Target: DUF4183 domain-containing protein from Bacillales.

Target sequence: MAASLINPNFKSKKYYVLASAGTITGSDLDLAANLFVDDNGAPITAFPNHAYFTLYINGMIQENGVATLTSSQLTILGGASLDGSDPIVLELGINF

Starting nanobody (VHH): EVQLVESGGGLVQAGGSLRLSCAASGFTSGILSDGWYRQAPGKQRVVVASIYARGVTNYANSVKGRFTISRDNAKNTVYLQMNSLKPEDTAVYYCARDYLRDGEFHSSWGQGTQVTVSS

Structure prediction before any mutation:
């Protein structure tokens, strides 16, 4: 049984970065985890294990498949077209 | 609020060096990036160099290898070391800080410092 169906111990963690911090690869924007800060403004080195993620660009939720996520990097497909000042928020749903 | 004050600008001959300083005061946590920007007469303000949360740096192609951004967290100051200056580097140089406060993105800018490179 998936833990998320009946697990009361969920939490949401948010991570923050500006699009200007990333590296453009082809049409995509690569954002290493060590560019992000958490809700306390503390820099991080890696993203924690998570059940799912939600991506916000300019405060607007993005559909699934816009991005891929590893413990060390967020990649936004087509993100080379973003303005450098665009705020990016990555929300992780975490089982514990 | 973050307040930023630039210093170190001036007149220098081509091939010379300058070091710009940006002293930050006020709210100093949640730093996403510090950056140096420049605006030449009649041109748009453009990014020159950036330094991010864990010290990762990025440079405009026109200044790579000549300019170095650094940050001294103890003095809450950001520097731009400018070497091998060219007349095309003449501009007003601004520092800016992007930071997170109470879950919101904020930006603060300095007043600017003039750099003039004579041939």
């Amino acid at each position: 049984m998936a833990a998320s169906l009946i697990n009361p111990n969920f939490k949401s963690k948010k991570y923050y970065v500006l699009a200007s911090a990333g590296t453009i690869t082809g049409s995509d924007l690569d954002l290493a985890a060590n560019l992000f800060v958490d809700d306390n403004g503390a820099p991080i080195t890696a993203f924690p294990n998570h059940a799912y993620f939600t991506l916000y660009i300019n405060g607007m939720i993005q559909e699934n498949g816009v991005a891929t996520l590893t413990s060390s990097q967020l990649t936004i497909l087509g993100g080379a077209s973003l303005d450098g000042s665009d705020p990016i928020v990555l929300e992780l749903g975490i089982n514990f | 609020e973050v307040q930023l004050v630039e210093s170190g600008g001036g007149l220098v001959q081509a091939g010379g060096s300058l070091r710009l300083s940006c002293a930050a005061s006020g709210f100093t946590s949640g730093i996403l990036s510090d950056g140096w920007y420049r605006q030449a007469p009649g041109k748009q303000r453009v990014v020159v160099a950036s330094i991010y949360a864990r010290g990762v740096t990025n440079y405009a192609n026109s200044v790579k290898g000549r300019f170095t951004i650094s940050r001294d967290n103890a003095k809450n100051t950001v520097y731009l070391q400018m070497n091998s200056l060219k007349p095309e580097d003449t501009a007003v140089y601004y520092c800016a800080r992007d930071y997170l406060r109470d879950g919101e993105f904020h930006s603060s800018w300095g007043q600017g410092t003039q750099v003039t490179v004579s041939s």

All structures and binding outcomes here were computed, and none was checked by experiment.

## Step 1: Y52T

Y52T was modeled, and it appeared to impair binding severely. In the starting design, CDR2 residue Y52 lay against target A21 and L35 and hydrogen-bonded to the backbone of target S20. The variant could not be placed reliably, perhaps because threonine is too short to cover that patch.

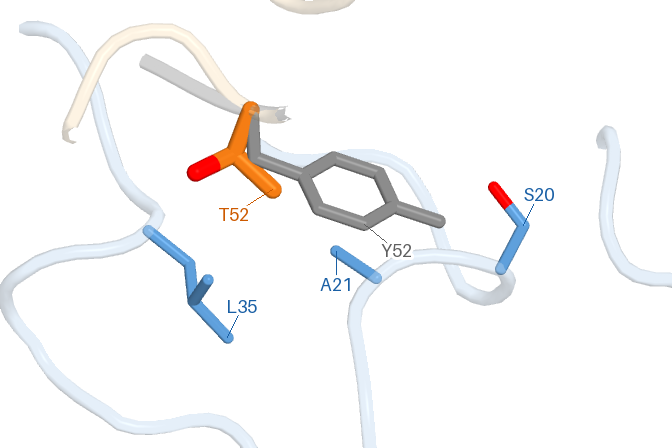
Y52T laid onto the earlier pose, with the old side chain in gray, the new one in orange and target S20, A21 and L35 in blue. Each close-up shows one of several predicted models, with close polar atoms joined by dashes; some don't hold up in repeat predictions, and the text doesn't count them.

## Step 2: L32I+V56N

The L32I+V56N variant's predicted grip was far looser than that of the current lead, still the starting design. CDR1 residue L32 had rested on target Y16 and V37, and CDR2 residue V56 on target L35. With one side chain reshaped and the other made polar, no dependable binding mode emerged. Either substitution could have been responsible.

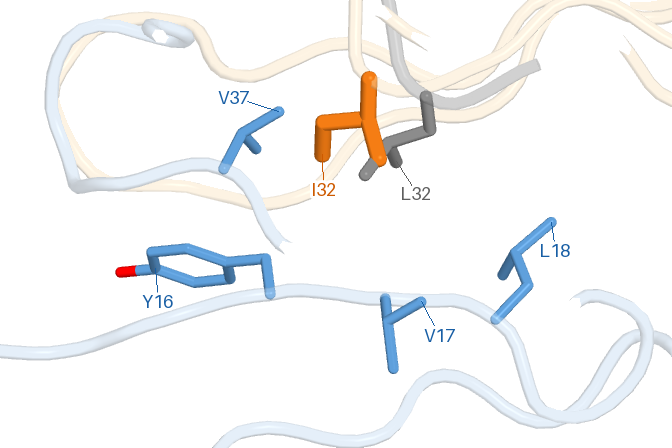
L32I beside target Y16, V17, L18 and V37.

## Step 3: V56M+F105W

For V56M+F105W, the prediction was strongly unfavorable. Binder V56 had touched target L35, while CDR3 residue F105 had sat among target strand residues Y16, L18, P87 and V89. Both replacements are larger and may have crowded these hydrophobic contacts, but the complex was too uncertain to show which mattered.

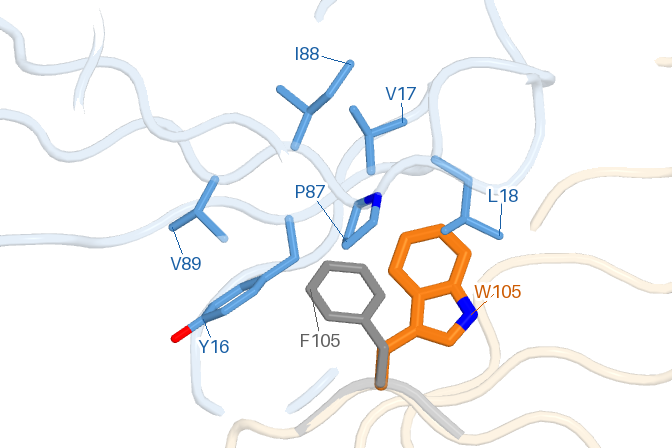
F105W laid onto the earlier pose, near target Y16, L18, P87 and V89.

## Step 4: A53D

In the model, A53D appeared to weaken binding sharply. Binder A53 had only grazed target N34, L35, F36, V37 and P43, and the variant had no reliable placement. Aspartate probably brought a poorly solvated charge into this mostly nonpolar neighborhood.

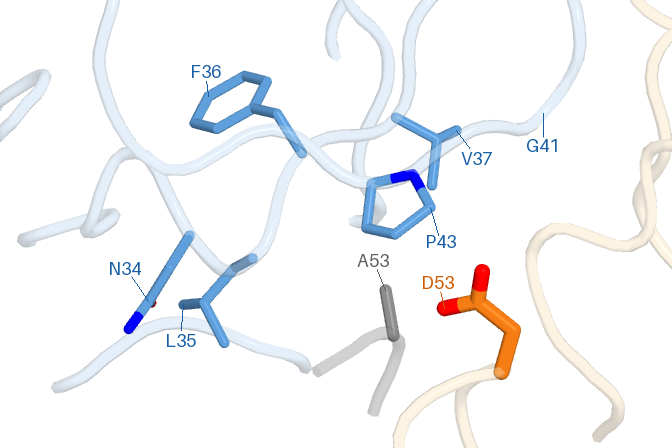
A53D among target N34, L35, F36, V37 and P43.

## Step 5: V56S

The V56S variant's computed hold was looser than the current lead's. Serine's contacts could not be assigned with confidence, but its small polar side chain likely gave up the hydrophobic contact between valine and target L35.

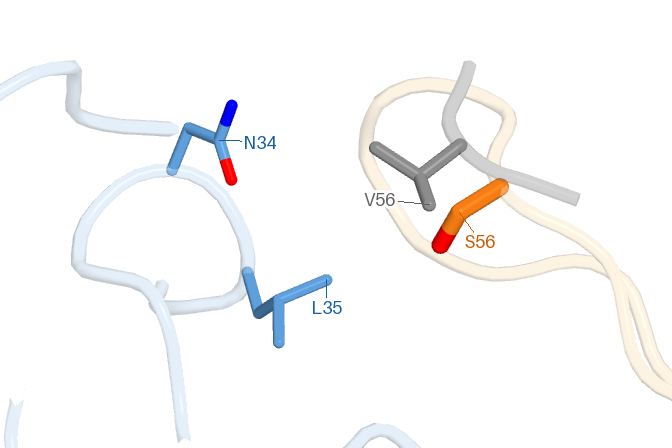
V56S next to target N34 and L35.

## Step 6: F105Y

F105Y was predicted to be highly unfavorable. It added only a hydroxyl to the ring that had nestled against target Y16, L18, P87 and V89, yet no convincing complex resulted. The site may lack either room or a hydrogen-bond partner for that group.

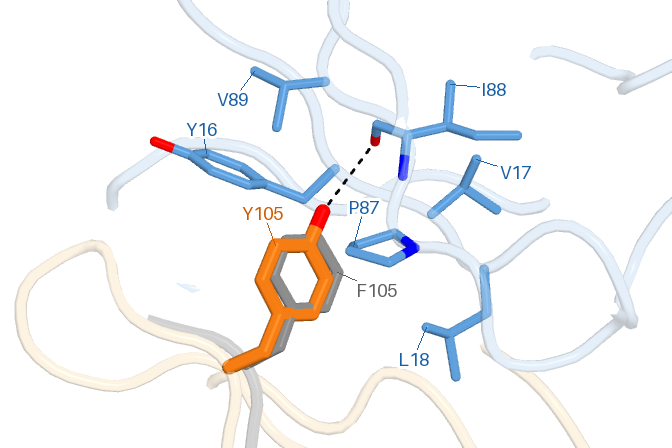
F105Y with target Y16, L18, P87 and V89.

## Step 7: R54A

Modeling R54A suggested greatly enhanced binding. Binder R54 had stretched across target N34, P43 and T45, whereas alanine touched only N34. Binder Y52 also lost its hydrogen bond to the target S20 backbone. These losses do not explain the gain, though confining a long, charged side chain there may have been costly. The variant became the current lead.

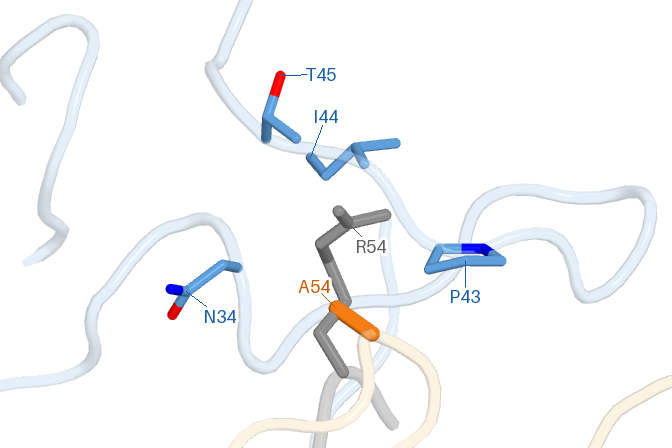
R54A near target N34, P43, I44 and T45.

## Step 8: L32K

With L32K, the expected grip was much looser than the current lead's. Leucine had contacted target Y16 and V37, and the lysine variant found no trustworthy position. A charged amine probably suits that aromatic and aliphatic surface poorly.

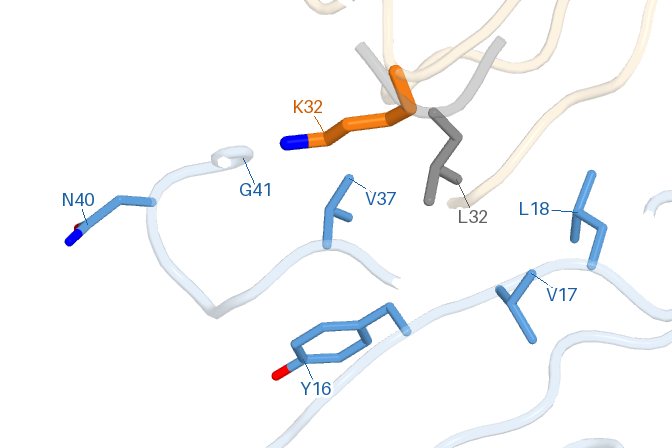
L32K beside target Y16, L18, V37 and N40.

## Step 9: G30N

G30N had essentially no predicted effect. CDR1 residue G30 had just brushed G41 in a target loop, and asparagine made fuller contact with it. That contact apparently added little, and the substitution was not kept.

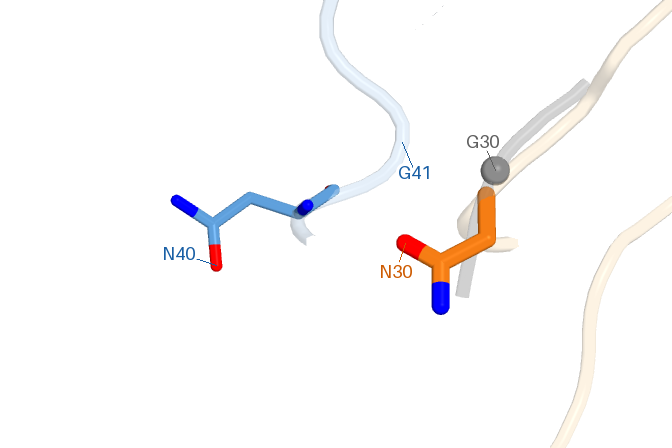
G30N next to target N40 and G41.

## Step 10: G30N+A54V

When G30N+A54V was modeled, binding appeared badly impaired. Binder G30 had skimmed target G41 and binder A54 had leaned on target N34, but the new contacts were uncertain. Since G30N alone was neutral, A54V was the likelier cause, possibly because branched valine needs more room than alanine.

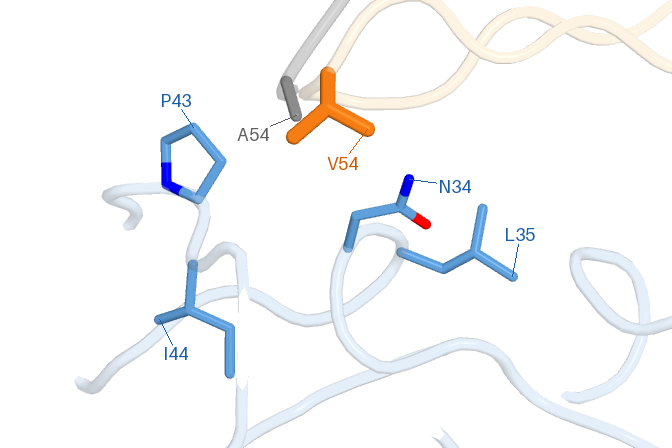
A54V with target N34, L35, P43 and I44.

## Step 11: Y52M

The Y52M variant was predicted to hold the target far more loosely. In the current lead, Y52 lay on target A21 and L35 without its earlier hydrogen bond. Methionine gave no reliable complex, suggesting that a flexible hydrophobic chain could not stand in for the flat ring.

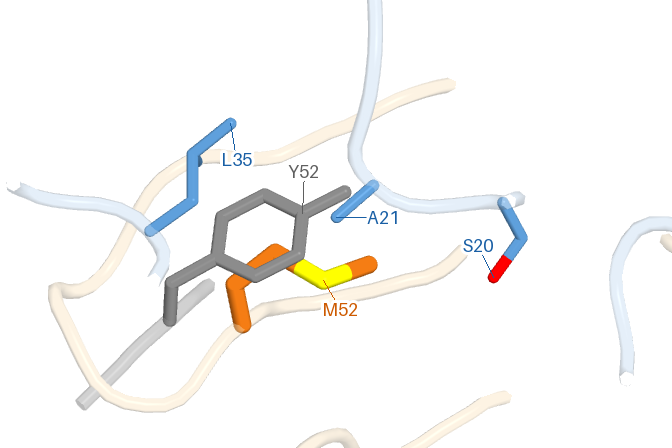
Y52M near target S20, A21 and L35.

## Step 12: Y52N

The computed effect of Y52N was very unfavorable. Asparagine can form hydrogen bonds, but it probably lacked the reach and surface that tyrosine had offered target A21 and L35. Its own contacts remained unclear.

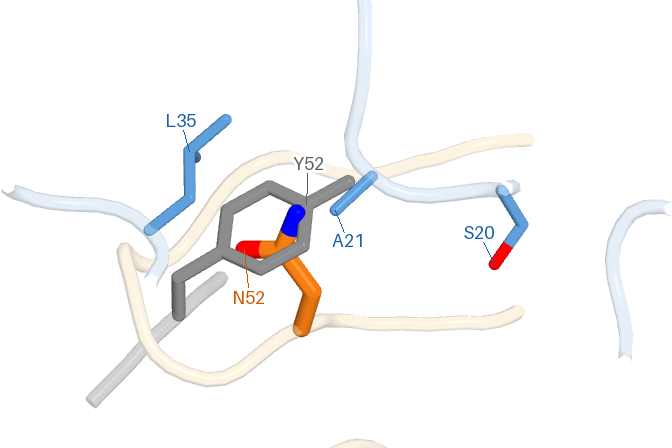
Y52N near target S20, A21 and L35.

## Step 13: L100V

L100V appeared to enhance binding in the model. This CDR3 position contacted target Y16 both before and after. Elsewhere, binder G30 gained a backbone-to-backbone hydrogen bond with target G41 and binder L32 reached target L18, while binder A53 eased away from target P43. The shorter side chain may have let CDR1 settle closer. L100V joined R54A in the current lead.

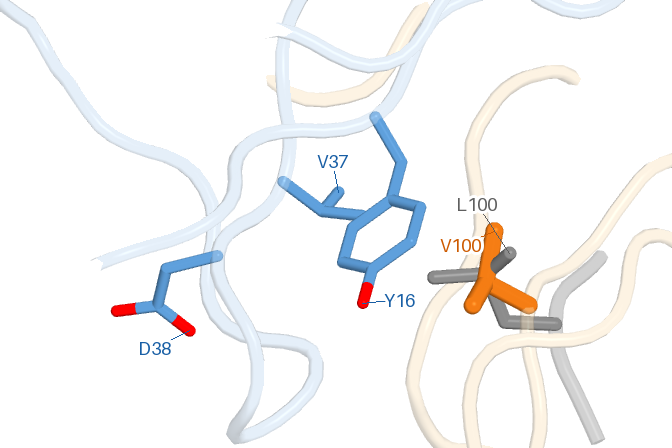
L100V beside target Y16, V37 and D38.

## Step 14: A53P+N58K

The A53P+N58K variant's predicted grip was tighter than before. Binder A53 had only skirted target L35 and its neighbors, whereas proline sat against L35. Binder N58 had made no lasting contact, but lysine hydrogen-bonded to the backbone of target S20, A21 and G22. Binder Y52 gained a hydrogen bond and packing with target S20 and left L35.

Proline may have stiffened CDR2, and lysine's long reach and amine suit backbone carbonyls, but neither was tested alone. Both were carried into the current lead.

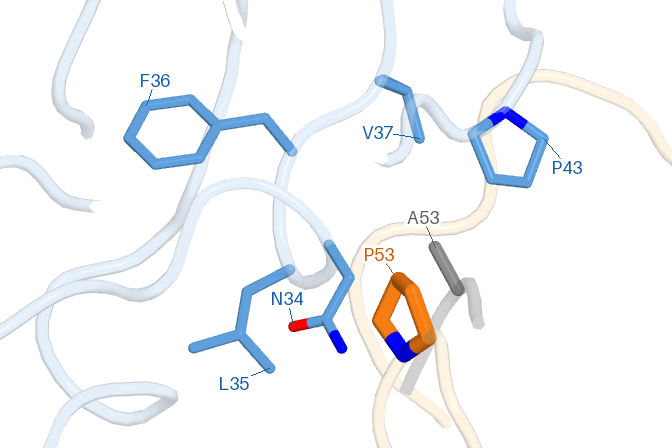
A53P among target N34, L35, F36, V37 and P43.

## Step 15: G55D

For G55D, the prediction showed no appreciable effect. Neither glycine nor aspartate at this CDR2 position made a persistent target contact, which probably explains why the charge was tolerated. The current lead was unchanged.

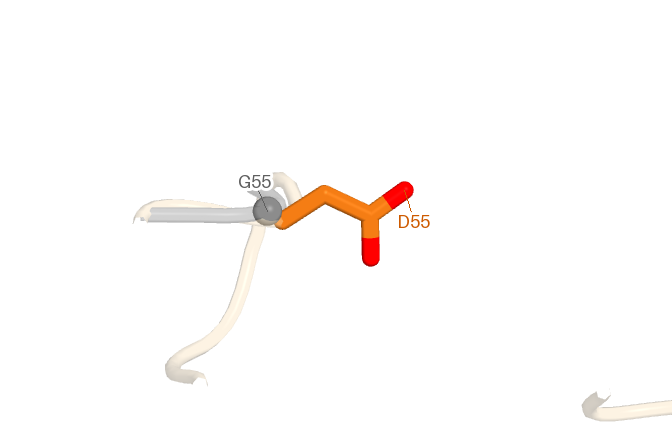
G55D, with no target residue close enough to be drawn.

## Step 16: G103K

As modeled, G103K appeared to leave binding about the same. CDR3 residue G103 had lightly touched target Y16, and lysine lay against target D39. The opposite charges brought no clear benefit, perhaps because water screened them, and the substitution was not kept.

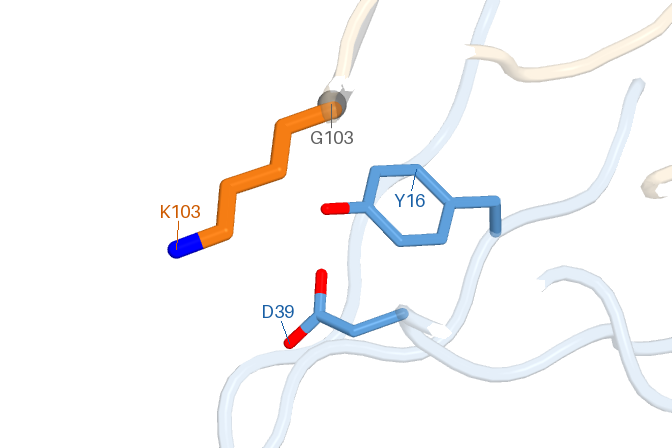
G103K with target Y16 and D39.

## Final design

The best design carried A53P+R54A+N58K+L100V and was predicted to bind far better than the starting nanobody.

Final sequence: EVQLVESGGGLVQAGGSLRLSCAASGFTSGILSDGWYRQAPGKQRVVVASIYPAGVTKYANSVKGRFTISRDNAKNTVYLQMNSLKPEDTAVYYCARDYVRDGEFHSSWGQGTQVTVSS

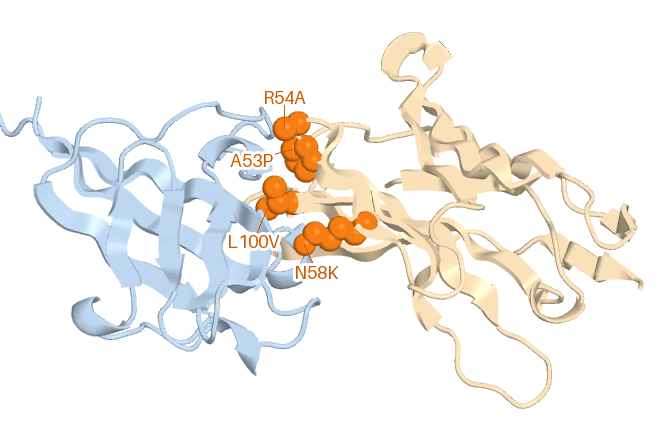
The final complex, with the target in pale blue, the binder in pale orange and side chains that differ from the start as orange spheres.

## What the target wants from a binder

The predictions favored nonpolar side chains over the target surface formed by Y16, L18, V37, P87 and V89. On the binder, that meant leucine at 32, valine rather than leucine at 100 and phenylalanine at 105. Binder D98 also lay against target L18 but was never varied.

Around target S20, A21, G22, N34 and L35, they favored a CDR2 with tyrosine at 52, a small alanine at 54 and a hydrophobic valine at 56. Proline at 53 and a backbone-binding lysine at 58 helped as a pair.

They argued against lysine at binder position 32, aspartate at 53, the larger arginine or valine at 54, serine at 56, a ring hydroxyl at 105 and every nonaromatic replacement tried at 52. New side chains at 30, 55 and 103 made little predicted difference, so fit at the central patches appeared to matter more than added contact at the edges.